# Minibinder variants against a Burkholderiaceae ASCH domain-containing protein

A tryptophan in a surface loop is the most distinctive residue of this site on the target, an ASCH domain-containing protein from Burkholderiaceae. The rest of the site is also mostly loops, where nonpolar side chains mix with polar ones, including several lysines and arginines. All structures and binding effects described here are predictions from scoring computer-built interfaces, not measurements.

Target sequence: MKALSVRQPWAWLIVRPDLSGTARLAAIAAGEIKDIENRVWPTRLRGRFLVHASKAMTRAEYDDAQDPLWASGGPTIQLPPFEQLERGGIIGAATIDACIHPADRTSKWHADGQYGFHLVDVKPIPFVPCKGALQFFDVPVDVAAQLQQMHDLGAIA

Starting minibinder, 94 residues: RLILRARLDPVEEFVELKERLGPYEIEVQMMLDPDGKVVVLLRAENDETGADMEVEVAFDANRPGEFYFEANGLELTIRYDPDTRQAEVEVIIR

Predicted complex (target, then binder):
């Protein structure tokens, strides 16, 4: 199982566990869900991966994500309180279907000068503690077993 | 204090270094991307507290560069030299 470490609150903005069903589809159509993960490096990896929330989060990063200019230019996105954001573990799953070159940006979530990993089919997962690593990494066997058990019990899709 | 020197292999265009500094495990990766940028990735994790730091920076492969970052009790300086294609990574515990 591959995972990618993403800093909060950006990991929450990808996963959006507050949205489901029709409301989630409307938010996607309105550009209110972060559909690009920005990196200074490209990848050829495609398919399903686990979203890992990094353990470190700065107050500045949290405050910047609330800025309307950054967060979509639309109505205020309400972040969970700083202290309630889950960190240092798996919080969701996503599919990467493209790595978009900096010259080909179209999403407001795609930062200038960076590669954008385009994300689809994002689902929240109950928190599973896990160490992060650089780039896409293999989760430990015990973490993979825990995720499989949660799936077998119907706790995750 | 730790100093790591990562030099791009002219064939593989990638290098990975892993070292320990006190309670921290430090991993550095360096690669050449298709657009002629040298990308340096660093992860530091404190085995005692579980605190981590992750840094990603890109340099022009043909120009010198310097990057400074400070968090979680660590100071980080990365200096890129285009003549040797080497990044010197200095990590200091505060």
């Amino acid at each position: 199982m591959k995972a990618l470490s993403v800093r909060q609150p950006w990991a929450w903005l990808i996963v959006r566990p507050d949205l489901s069903g029709t409301a989630r589809l409307a938010a996607i159509a309105a550009g209110e869900i972060k559909d690009i993960e920005n990196r200074v490096w490209p990848t050829r990896l495609r398919g399903r991966f686990l979203v890992h929330a990094s353990k470190a989060m700065t107050r500045a990063e949290y405050d910047d994500a609330q800025d309307p200019l950054w967060a979509s230019g639309g109505p205020t996105i309400q972040l969970p309180p700083f202290e309630q954001l889950e960190r240092g573990g798996i919080i969701g799953a996503a599919t990467i279907d493209a790595c978009i070159h900096p010259a080909d940006r179209t999403s407001k979530w795609h930062a200038d000068g960076q590669y954008g990993f385009h994300l689809v089919d994002v689902k929240p997962i109950p928190f599973v503690p896990c160490k992060g690593a650089l780039q896409f990494f293999d989760v430990p066997v015990d973490v993979a077993a825990q995720l499989q058990q949660m799936h077998d019990l119907g706790a995750i899709a | 204090r730790l100093i790591l020197r990562a030099r791009l292999d002219p064939v593989e265009e990638f290098v990975e270094l892993k070292e320990r500094l006190g309670p921290y495990e430090i991993e550095v990766q360096m690669m050449l991307d298709p657009d002629g940028k040298v990308v340096v990735l660093l992860r530091a994790e404190n085995d005692e507290t579980g605190a981590d730091m992750e840094v990603e920076v890109a340099f022009d492969a043909n120009r010198p560069g310097e990057f400074y970052f400070e968090a979680n009790g660590l100071e980080l300086t990365i200096r890129y030299d285009p003549d040797t294609r080497q990044a010197e990574v200095e990590v200091i515990i505060r």

The starting binder meets the target mainly through strands 3, 4 and 5. Strands 3 and 4 cover target Trp41, Pro42 and the loop from Lys131 to Gln135, while strand 5 reaches target Arg39, Trp41, Lys55 and Ala56. Each trial makes a substitution in the running best and is compared with that design.

Trial 1. A51Q, in strand 5, leaves predicted affinity about where it was. Binder Ala51 only grazes target Lys55, and the longer glutamine finds no lasting partner, so the position seems to contribute little. Binder Glu56 gains a contact with target Val40, without evident benefit. The starting design remains the running best.

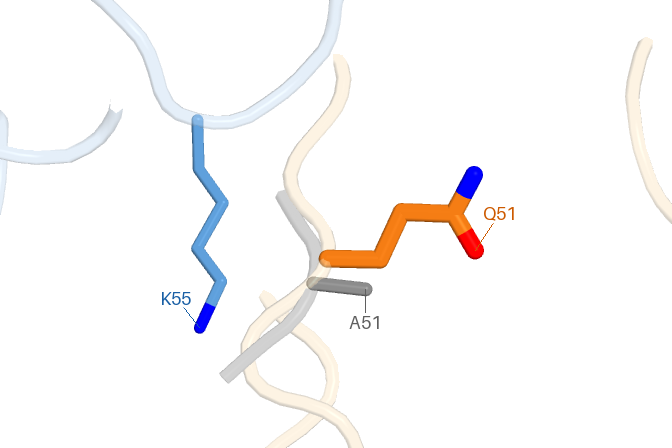
A51Q beside target Lys55, with the old side chain in gray, the new one in orange and the target in blue. Throughout, dashed lines are the polar contacts of just the one model drawn; the text follows the consensus of the predictions, so the two can differ.

Trial 2. E56L, also in strand 5, is predicted to be severely damaging and is dropped. Binder Glu56 forms a salt bridge with target Arg39 and a hydrogen bond with target Trp41, and leucine can supply neither. That loss is a plausible cause, although the variant cannot be placed reliably on the target, so its contacts are unknown.

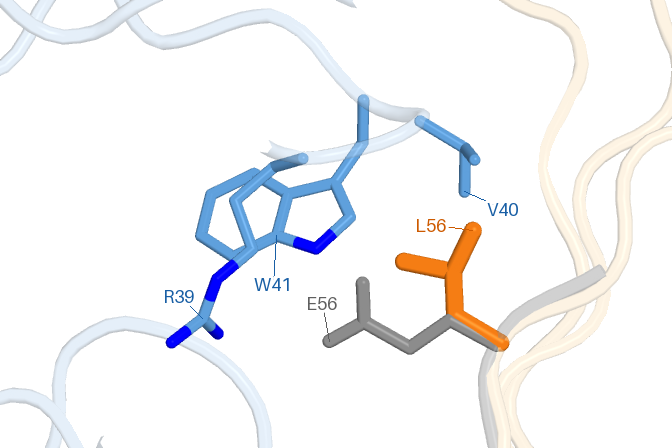
E56L laid onto the earlier design's pose, with target Arg39, Val40 and Trp41.

Trial 3. With D52V, predicted affinity rises sharply. In strand 5, binder Asp52 lies against target Lys55 and hydrogen-bonds to the backbone of Ala56. Valine gives up that bond and rests against both residues. It probably suits the alanine methyl group and the hydrocarbon stem of the lysine, and it avoids the cost of partly burying a charge. Elsewhere, binder Glu12 and Glu54 gain salt bridges to target Arg44 and Arg7 respectively, binder Phe14 meets target Gln135, and binder Pro34 leaves target Pro42. Some of the benefit may come from this wider adjustment. The D52V variant becomes the running best.

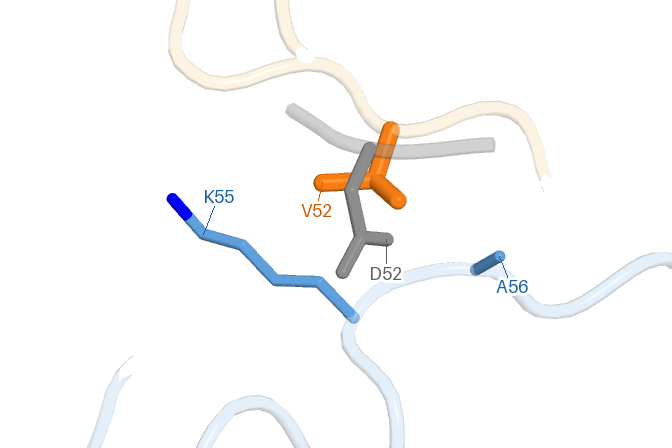
D52V with target Lys55 and Ala56.

Trial 4. A58L scores below the running best and is not kept. Binder Ala58, in strand 5, sits against target Val40, whereas the larger leucine only brushes it. The space seems better suited to a methyl group than to a long, branched side chain. A new contact between binder Glu45 and target Lys131 does not make up the difference.

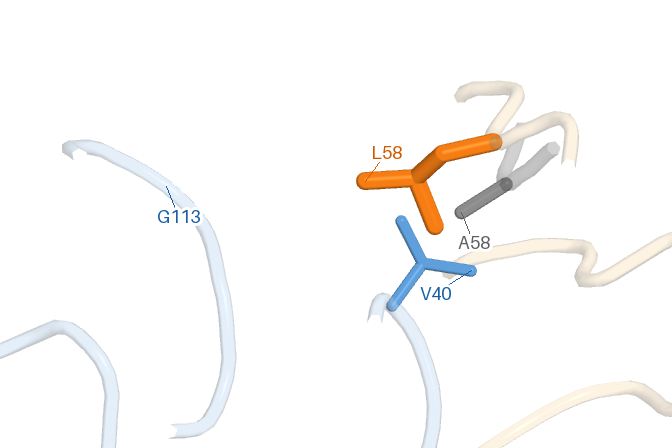
A58L with target Val40 and Gly113.

Trial 5. E12A is predicted to be tolerated, with no advantage. Binder Glu12 reaches from a loop to form a salt bridge with target Arg44, while alanine has no stable contact. Binder Phe14 also loses target Gln135, but binder Asp33 and Pro34 settle against target Pro42, and Asp33 hydrogen-bonds to target Tyr115. These changes may cancel, or the salt bridge may simply be worth little. The running best keeps Glu12.

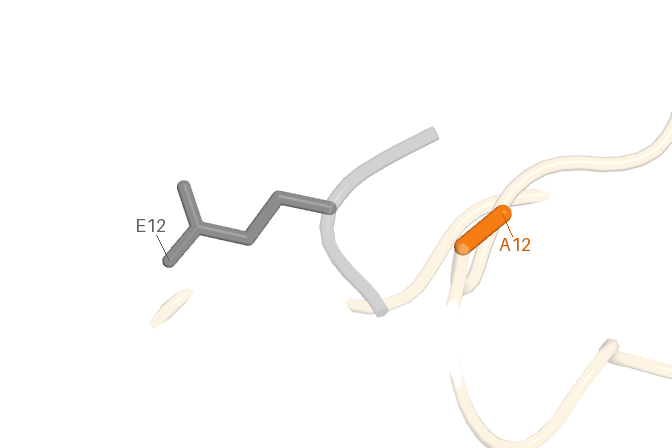
E12A, with the old binder laid onto the new pose and no target residue near enough to be drawn.

Trial 6. R43Q scores about level with the running best. From strand 4, binder Arg43 runs along target Gly132, Ala133 and Leu134 and donates a hydrogen bond to the Gly132 backbone. Glutamine retains only the Leu134 contact, which suggests that the arginine's other interactions add little on balance. The substitution is not carried forward.

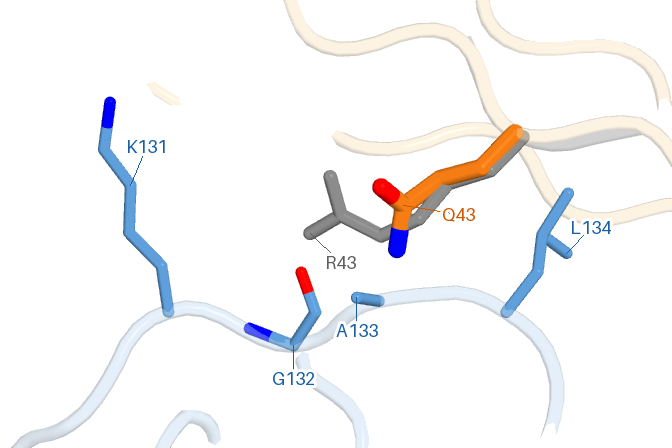
R43Q with target Lys131, Gly132, Ala133 and Leu134.

Trial 7. F14L makes no appreciable difference to predicted affinity. The ring of Phe14, in a binder loop, leans on target Trp41 and Gln135. Leucine just reaches Gln135, and the salt bridge from binder Glu12 to target Arg44 disappears as well. The aromatic contact therefore looks dispensable, but with nothing gained, Phe14 stays.

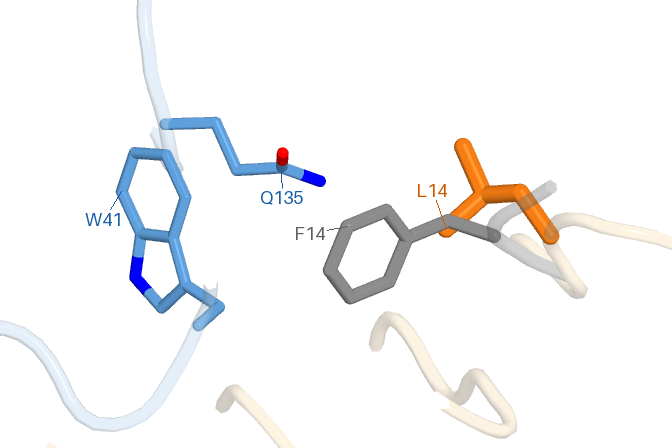
F14L with target Trp41 and Gln135.

Trial 8. R43E is predicted to impair binding and is set aside. Like glutamine, glutamate keeps the contact with target Leu134 and loses those with Gly132 and Ala133. Since glutamine is tolerated, the negative charge is the likely problem, perhaps because a carboxylate is poorly solvated beside the leucine. Other contacts shift too: binder Asp33 and Pro34 meet target Pro42, and binder Glu54 gains a backbone hydrogen bond with target Arg7, while binder Glu12 and Phe14 part from target Arg44 and Gln135 respectively.

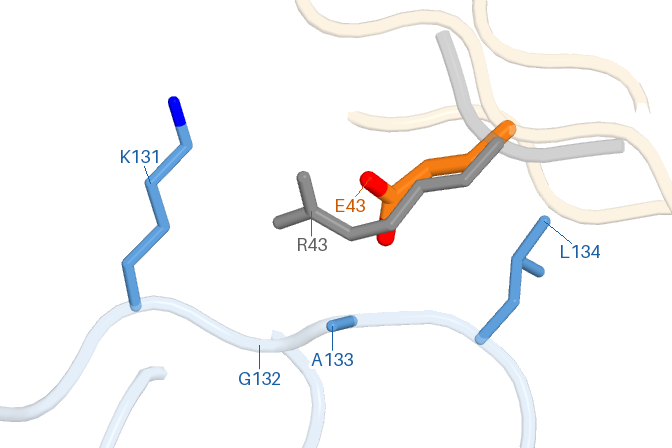
R43E with target Lys131, Gly132, Ala133 and Leu134.

Trial 9. D33T scores above the running best. Binder Asp33, in strand 3, makes only glancing contact with target Pro42 and Tyr115, whereas threonine sits against the proline ring. Its methyl group suits that nonpolar surface, and its branched side chain generally favors a strand conformation, so either property may help. The gain comes even though binder Leu41 loses touch with target Gln135. The running best is now D52V+D33T.

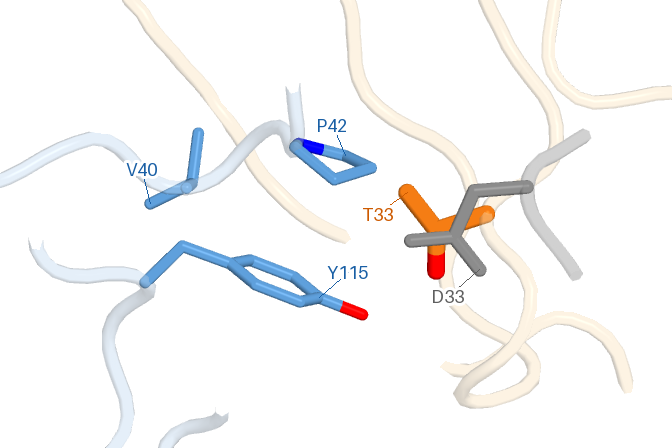
D33T with target Val40, Pro42 and Tyr115.

Trial 10. V39F is predicted to be roughly neutral and is not adopted. Binder Val39, in strand 4, contacts target Val40 and Trp41. Phenylalanine extends this to Pro42, and binder Glu45 gains a salt bridge with target Lys55. However, binder Thr33 comes away from target Pro42, binder Ala58 leaves target Val40, and binder Asp35 loses its hydrogen bond to target Tyr115. The ring appears to win its extra contact at its neighbors' expense.

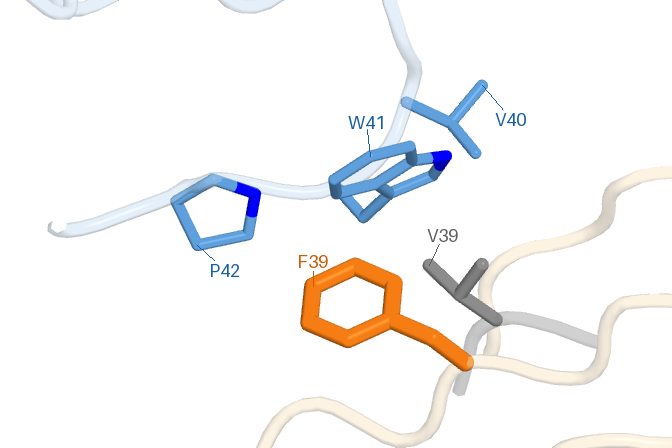
V39F with target Val40, Trp41 and Pro42.

Trial 11. With V39E, predicted affinity falls steeply, and the running best is unchanged. No dependable arrangement of the complex emerges, so any explanation rests on the valine's surroundings. Glutamate would put a charge against target Val40 and Trp41, a largely nonpolar patch that probably cannot repay the cost of stripping water from a carboxylate.

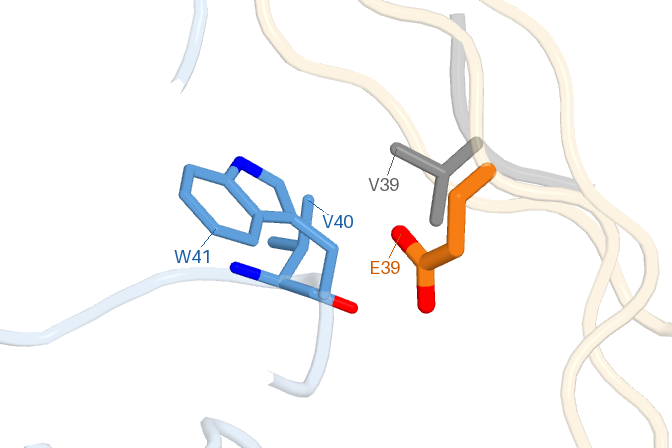
V39E with target Val40 and Trp41.

Trial 12. R43E, this time in the design carrying Thr33, again scores below the running best. Glutamate touches target Leu134 but loses the arginine's contacts with Gly132 and Ala133. Further off, binder Glu54 leaves target Ala56, and binder Glu56 trades its salt bridge with target Arg39 for a contact with Val40. These secondary shifts differ from those in trial 8, which points to the charge at binder position 43 as the shared cause. Arg43 is retained.

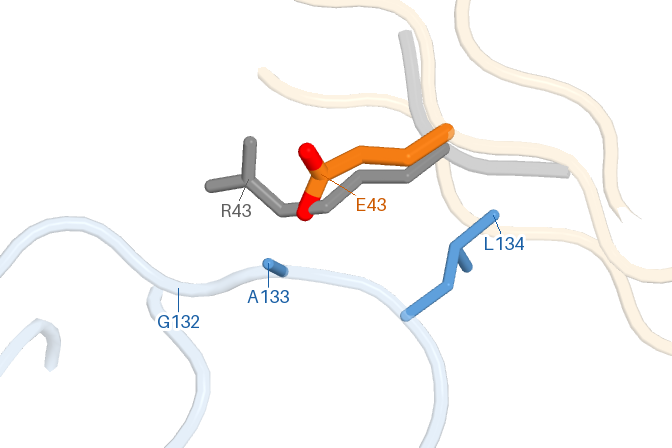
R43E with target Gly132, Ala133 and Leu134.

Trial 13. E54L is predicted to be damaging. Binder Glu54, in strand 5, pairs with the charge of target Arg7, hydrogen-bonds to target Ser54 and lies against target Ala56. Leucine merely skims target Arg7, Ser54 and Leu134, so this spot seems to need a polar partner. Target Lys131 gains a salt bridge from binder Glu25 but also ends up close to the like charge of binder Arg43, which may add to the penalty. The running best keeps Glu54.

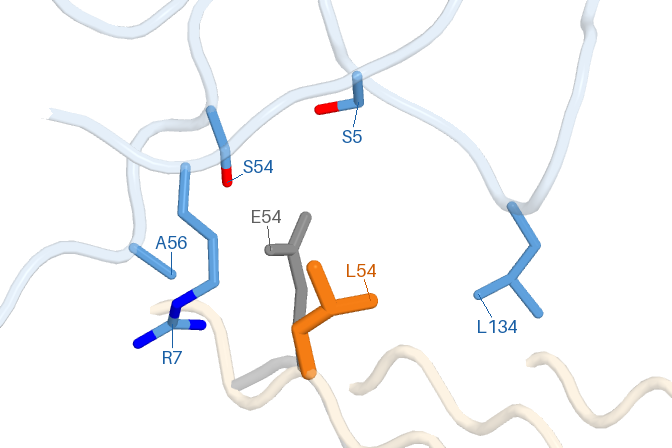
E54L with target Ser5, Arg7, Ser54, Ala56 and Leu134.

Trial 14. V39A is predicted to improve binding. Alanine keeps the valine's contact with target Val40 and gives up Trp41. Meanwhile, binder Glu25 forms a salt bridge with target Lys131, and binder Asp35 gains a backbone hydrogen bond with target Tyr115. The local contacts alone do not explain the gain, but a smaller side chain may let the sheet settle more favorably. That would also fit phenylalanine, whose added contact comes with losses nearby. V39A joins the running best.

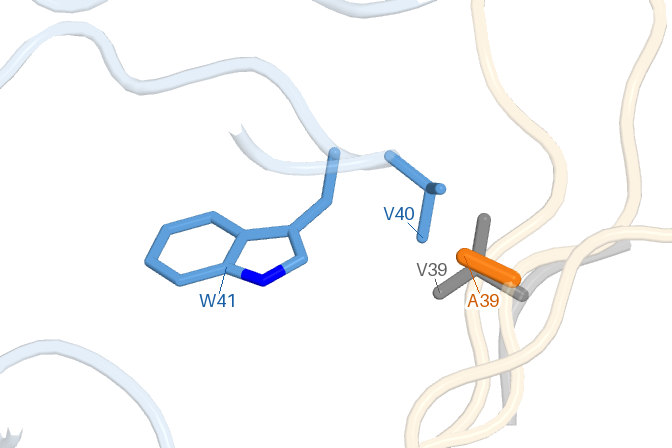
V39A with target Val40 and Trp41.

Trial 15. F14W scores on a par with the running best and is not kept. Like binder Phe14, tryptophan lies against target Trp41 and Gln135, and it adds a hydrogen bond to Gln135, while binder Ala39 loses contact with target Val40. Together with F14L, this suggests that the position accepts a range of large hydrophobic side chains with little preference.

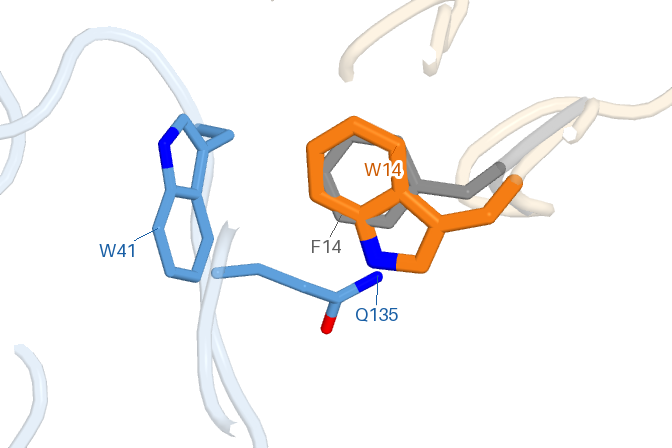
F14W with target Trp41 and Gln135.

The best design of the series is D33T+V39A+D52V. It scores far above the starting design, and its interface is predicted with confidence.

Final sequence: RLILRARLDPVEEFVELKERLGPYEIEVQMMLTPDGKVAVLLRAENDETGAVMEVEVAFDANRPGEFYFEANGLELTIRYDPDTRQAEVEVIIR

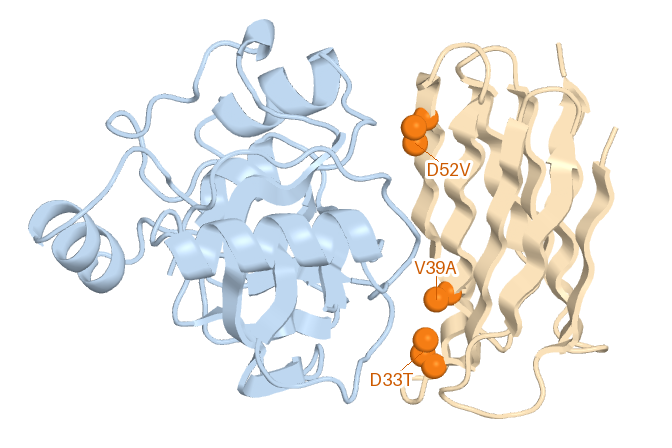
The whole final complex, with the target in pale blue, the binder in pale orange and the side chains changed by D33T+V39A+D52V as orange spheres.

Against this target, the predictions favor a binder sheet with compact, uncharged side chains at the close nonpolar contacts: valine at position 52 against target Lys55, threonine at 33 against target Pro42, and alanine at 39 and 58 against target Val40. They also favor glutamate at binder position 54, facing target Arg7 and Ser54, and at 56, hydrogen-bonded to target Trp41. The earlier salt bridge from Glu56 to target Arg39 is absent from the final model. Binder Glu27, Gln29 and Leu41 cover target Leu134, and binder Asp35 engages target Tyr115, although no trial tests these positions.

Binder positions 12, 14 and 51 are predicted to tolerate the substitutions tried, and position 43 accepts glutamine as well as arginine. The predictions argue against a negative charge at 39 or 43, leucine in place of the glutamate at 54 or 56, and a side chain as bulky as leucine at 58.